Minibinder variants against a bacterial PhnB-like domain-containing protein

Target, PhnB-like domain-containing protein: MLIQPYLFFDGRCEEALAFYGQAIGAQVQNLVRFKDNPEQPDDQPAGPRPPDGEKIMHASMKIGESLVNASDGDCLGKPTFQGFSLVINAKDEAEAKRYFHALADGGGVTMPLSKTFFASAFGMLHDRFGVHWMVMSPP

Starting binder: SLAFELSNHVEDSMSDKQKQAIMSAVAAIAMGARNYYPKIIDFLKEYGGDADVIQAGIRYLEDNL

Every structure and every effect on binding described here was computed, and none was measured in an experiment.

Round 1. When K39R was modeled in the starting binder, the predicted stability of the complex was essentially unaffected. K39, in helix 3, had rested against target F117, whereas the arginine found no lasting partner. That contact therefore seemed to contribute little, and the starting sequence remained the working design.

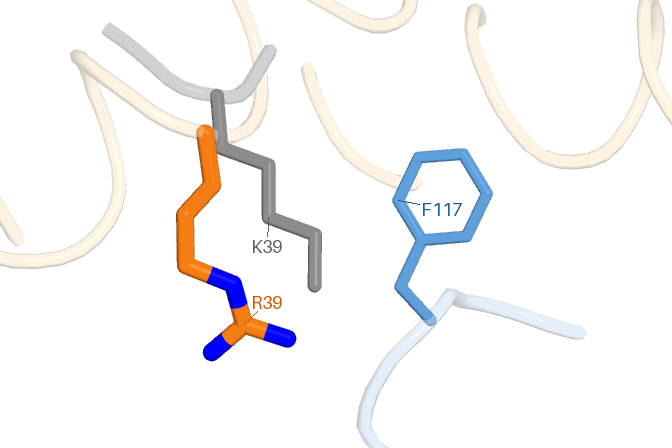
K39R near target F117, with the old side chain in gray, the new one in orange and the target residue in blue. The close-ups each come from a single predicted structure, whose polar contacts are dashed; a bond that most other predictions lack is treated as absent in the text.

Round 2. Next came Q20E, which was predicted to help binding. In helix 2, the glutamate kept the glutamine's contacts with target loop residues K115 and T116 but gave up a hydrogen bond to the T116 backbone. Binder S24 also gained a contact with T116. A negative charge beside K115 plausibly outweighed the lost bond. Q20E entered the working design.

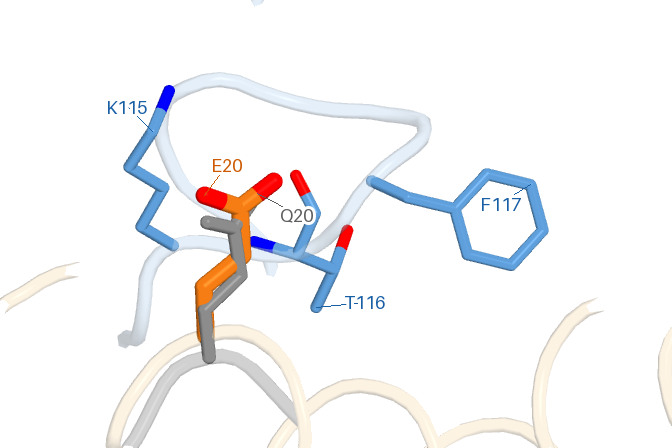
Q20E with target K115, T116 and F117.

Round 3. For the A30F variant, the computed verdict was an improved binder. The helix 2 alanine had reached only target M124, while the phenylalanine spanned strand residues T110, M111 and M124. The ring probably covered a largely nonpolar patch that a methyl group left open. A30F was carried forward.

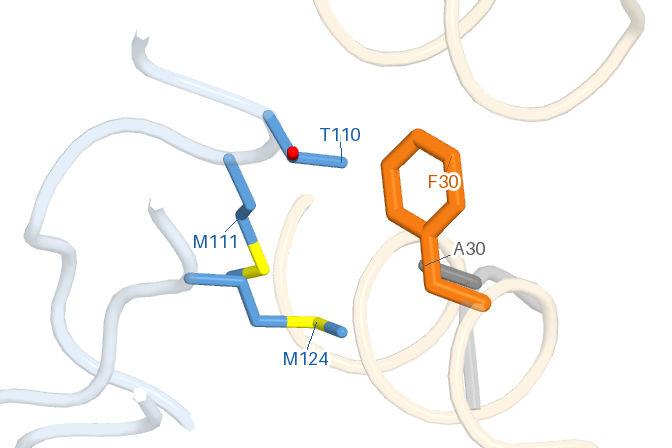
A30F with target T110, M111 and M124.

Round 4. When M23L was modeled, the complex was strongly destabilized. M23, in helix 2, had lain against target M111, P112 and S114, and leucine retained only S114. Both side chains are hydrophobic, so the branched shape of leucine may have fitted poorly where a flexible chain could adapt. M23 was kept.

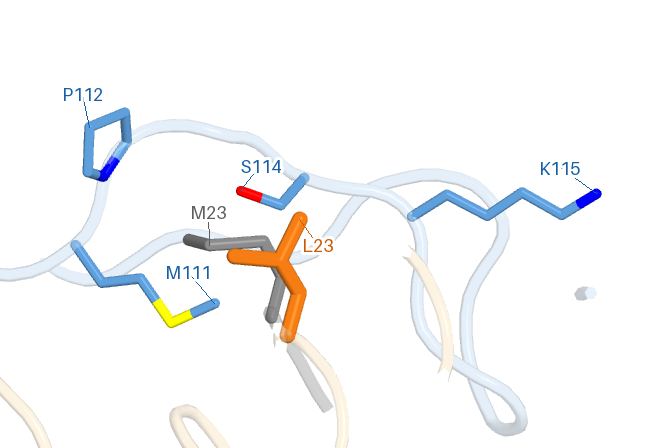
M23L beside target M111, P112, S114 and K115.

Round 5. The mutation here was M31F, and it hurt predicted binding badly. The helix 2 methionine had touched target F118, F122 and M134, but the ring missed F118. Binder M23 also lost target P112, and binder Y36 lost target F118. A rigid ring was probably too bulky for this hydrophobic site, and M31 stayed.

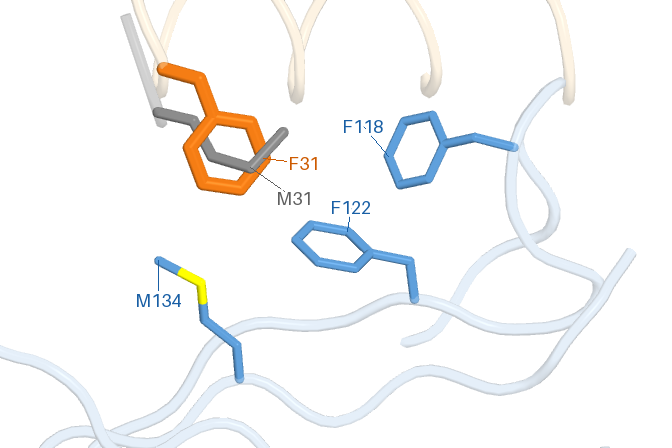
M31F among target F118, F122 and M134.

Round 6. The verdict on S7Q was a gain in predicted binding. The serine in helix 1 had only grazed target P112, whereas glutamine formed a hydrogen bond to the backbone of target T110. Its extra length apparently brought a polar group within reach of the strand. S7Q joined Q20E and A30F in the working design.

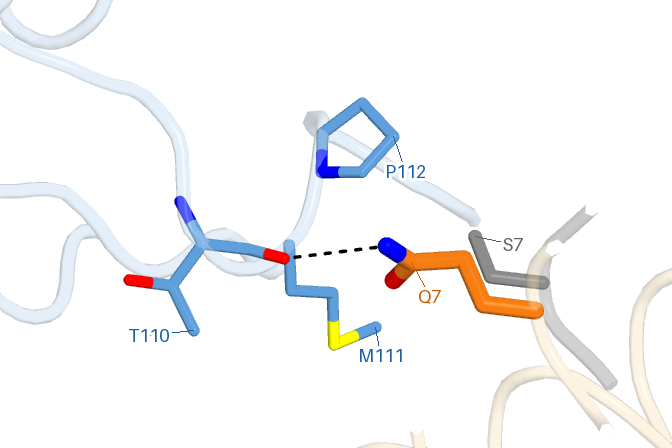
S7Q with target T110, M111 and P112.

Round 7. With E20Y, the modeled complex was destabilized. Tyrosine kept the contacts with target K115 and T116 and added target F117, which binder F43 now touched as well. The extra packing seemingly did not make up for removing the negative charge near K115. E20 was retained.

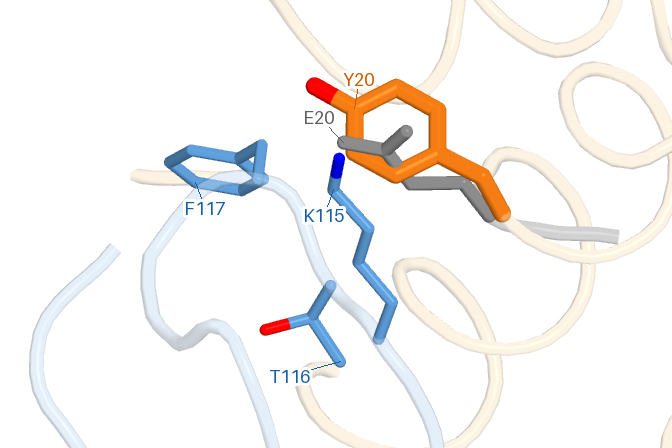
E20Y alongside target K115, T116 and F117.

Round 8. S24M and M31Y were tried together in helix 2, and predicted binding fell sharply. S24 had been hydrogen-bonded to the backbone of target F117, and M31 had sat against target F118, F122 and M134. The variant could not be placed reliably on the target, so its contacts were unknown. Loss of the serine hydroxyl, crowding by the tyrosine, or both could have been responsible. Neither mutation was kept.

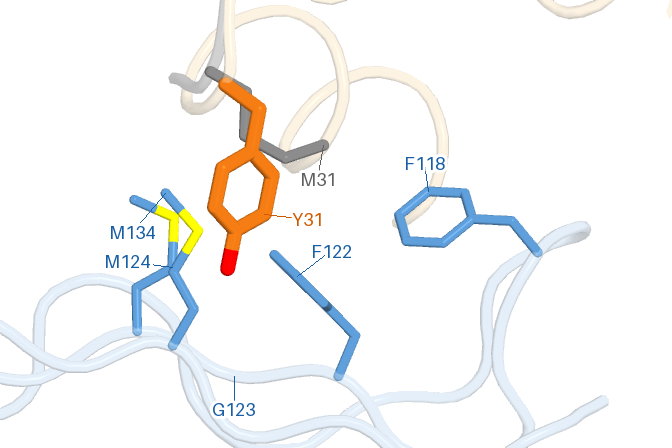
M31Y, with the variant laid onto the earlier design's pose, near target F118, F122, G123, M124 and M134.

Round 9. The S15T variant was computed to be an equivalent binder. Neither serine nor threonine at this loop position made a persistent contact with the target, so the added methyl group presumably had nothing to act on. The working design was unchanged.

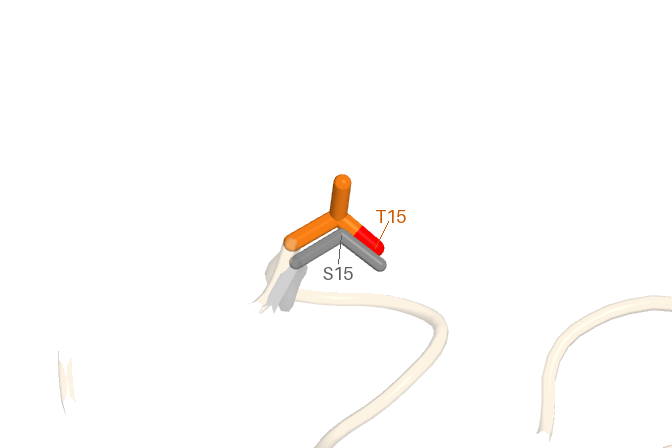
S15T, with no target residue close enough to be drawn.

Round 10. When F30I was modeled, the complex lost stability. Isoleucine held on to target M124 but no longer reached target T110 or M111. Binder Q7 also lost its hydrogen bond to T110, and binder M31 lost target F118. The shorter, branched side chain appeared unable to cover the strand surface as the ring had. F30 stayed.

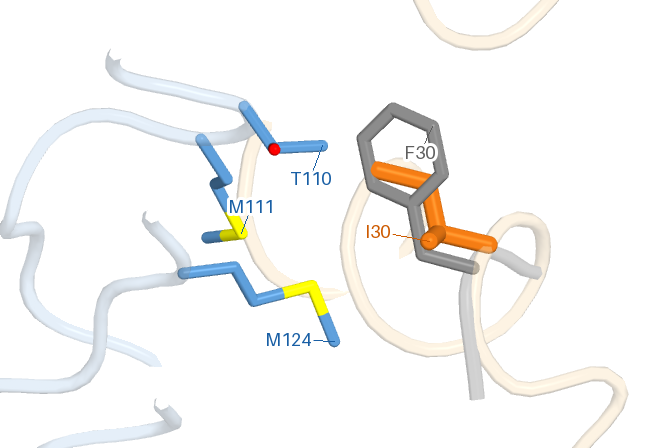
F30I beside target T110, M111 and M124.

Round 11. Next was V26E, which greatly weakened predicted binding. Both valine and glutamate at this helix 2 position lay against target M111, so the contacts alone did not explain the drop. A likely cost was removing water from a carboxylate to set it against a nonpolar methionine. V26 was retained.

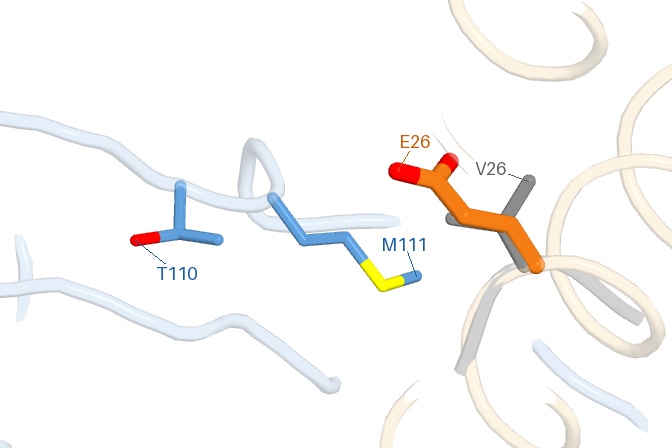
V26E with target T110 and M111.

Round 12. For Q7A, the computed verdict was a severely impaired binder. Alanine could not form the side-chain hydrogen bond to the backbone of target T110 and made no stable contact in its place. Together with round 6, this suggested that the glutamine tethered helix 1 to the target strand. Q7 was kept.

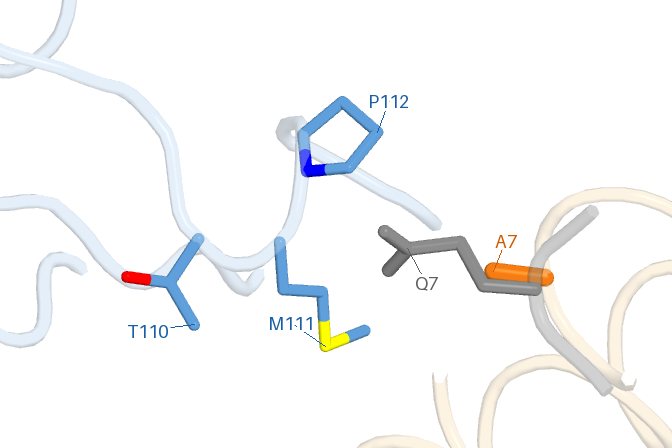
Q7A near target T110, M111 and P112.

Round 13. When E20F and F30Y were modeled together, the complex was strongly destabilized. F20 kept target K115 and T116 and, along with binder F43, gained target F117. Y30 touched target T110, M111 and M124, just as F30 had. The missing charge at position 20 or a poorly accommodated hydroxyl at position 30 may have been costly, but their effects could not be separated. Both were set aside.

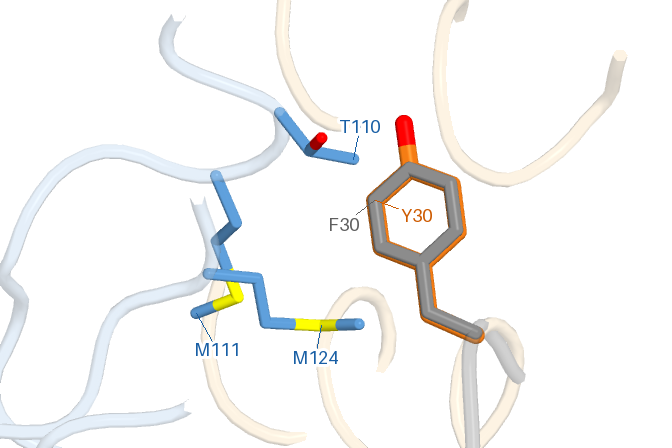
F30Y with target T110, M111 and M124.

Round 14. The pair M23F and F30I was predicted to hurt binding. In the working design M23 touched target M111 and S114, and F23 added target P112. I30 again kept only target M124, and binder M31 again lost target F118. Since F30I alone had been unfavorable, it could account for the decline, leaving the effect of M23F uncertain. Neither was carried forward.

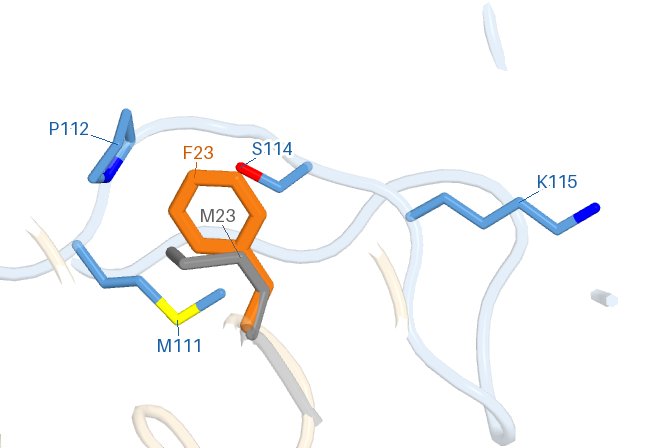
M23F beside target M111, P112, S114 and K115.

Round 15. The verdict on F4N was roughly equivalent predicted binding. Phenylalanine and asparagine in helix 1 each just brushed target T110, although binder S24 picked up a contact with target T116 in the variant. Tolerance of so different a side chain suggested that position 4 was peripheral. F4 remained.

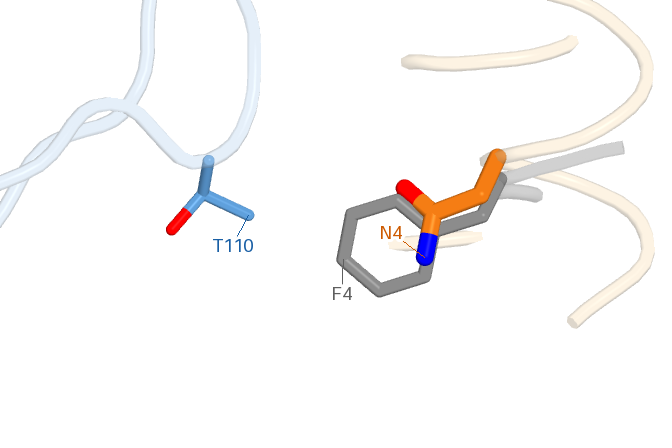
F4N near target T110.

Round 16. When M31L was modeled, the stability of the complex hardly changed. Leucine kept target F122 and M134 and lost target F118, as phenylalanine had in round 5. This pointed to the bulk or shape of the ring, more than the missing F118 contact, as the earlier problem. The working design kept M31.

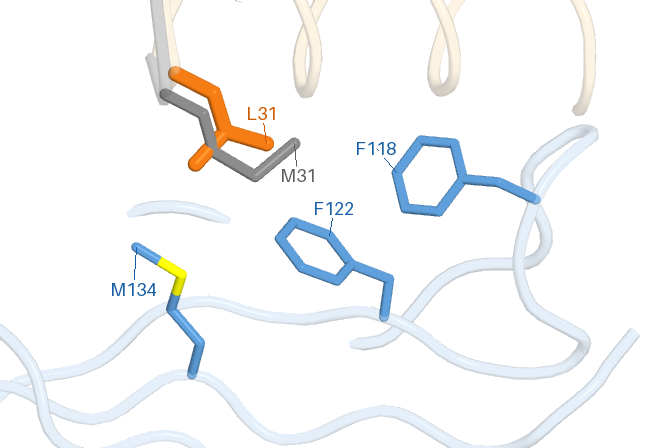
M31L among target F118, F122 and M134.

Round 17. Y36L and I40A were combined in helix 3, and the pair helped predicted binding. L36 preserved the contacts with target F117 and F118, and A40 still touched F117. Binder F43 now reached F117 too, and binder S24 gained target T116. Smaller side chains may have let the helix settle more snugly around the loop, though neither mutation was tested alone. Both entered the working design.

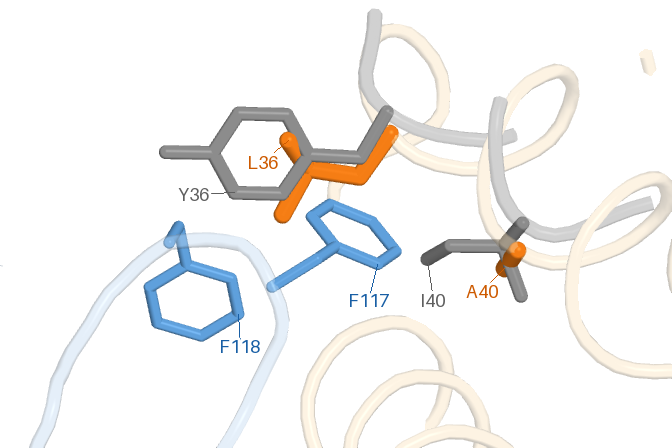
Y36L and I40A with target F117 and F118.

Round 18. For M31F on this updated background, the computed verdict was an impaired binder. The ring again touched target F122 and M134 without the methionine's contact to target F118. The penalty was milder than in round 5 and no other contacts were lost, but the site still seemed ill suited to an aromatic side chain. M31 stayed.

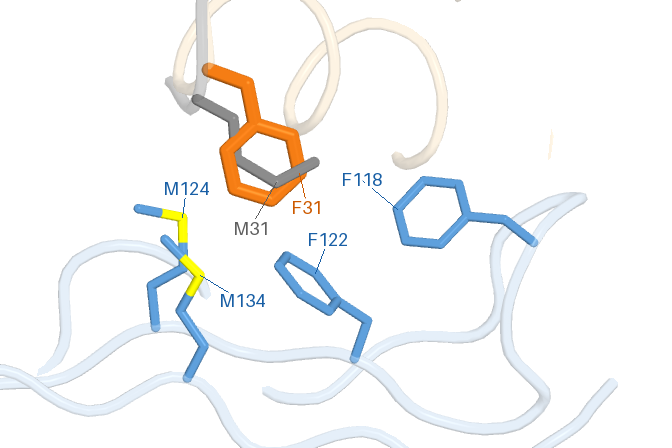
M31F with target F118, F122, M124 and M134.

Round 19. When M23S was modeled, the complex was about as stable as before. Methionine had packed against target M111 and S114, while serine only skimmed these and target K115 and T116. Binder A40 also lost target F117. The contacts did not explain why serine was tolerated when leucine was not; perhaps an awkward shape cost more than an empty space. M23 was retained.

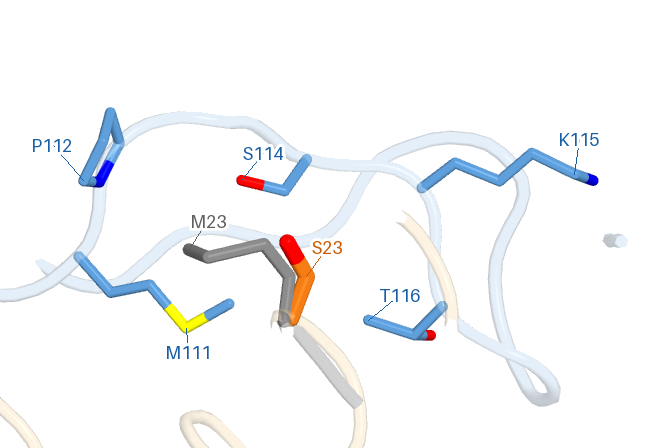
M23S near target M111, P112, S114, K115 and T116.

The best design overall was the working design from round 17, carrying S7Q, Q20E, A30F, Y36L and I40A. Its predicted binding was far better than that of the starting binder, and its interface was modeled with confidence.

Final binder: SLAFELQNHVEDSMSDKQKEAIMSAVAAIFMGARNLYPKAIDFLKEYGGDADVIQAGIRYLEDNL

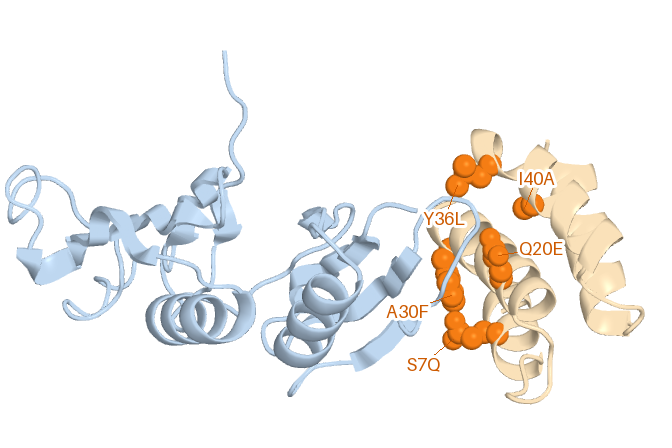
The whole final complex, with the target in pale blue, the binder in pale orange and the side chains that differ from the start as orange spheres.

Against this target, the predictions favored a hydrophobic face on binder helix 2, laid over target M111, F118, F122, M124 and M134. Phenylalanine served better than alanine or isoleucine at binder position 30, while position 31 preferred a nonaromatic side chain, methionine or leucine. Binder V26 and A27 completed this face, although A27 was never varied.

Around that core, the models favored glutamine at binder position 7 to reach the backbone of target T110, and glutamate at position 20 beside target K115. Binder S24 supplied a hydrogen bond to the backbone of target F117, though its contribution was never isolated. In helix 3, the smaller pair L36 and A40 was preferred, flanking target F117 together with binder K39 and F43.

The predictions argued against aromatic residues at binder positions 20 and 31, a negative charge at 26, leucine at 23 and a short side chain at 7. They were largely indifferent to F4N, S15T, M23S and K39R. Added contacts did not reliably improve predicted binding, which appeared to depend more on matching shape and charge at each site.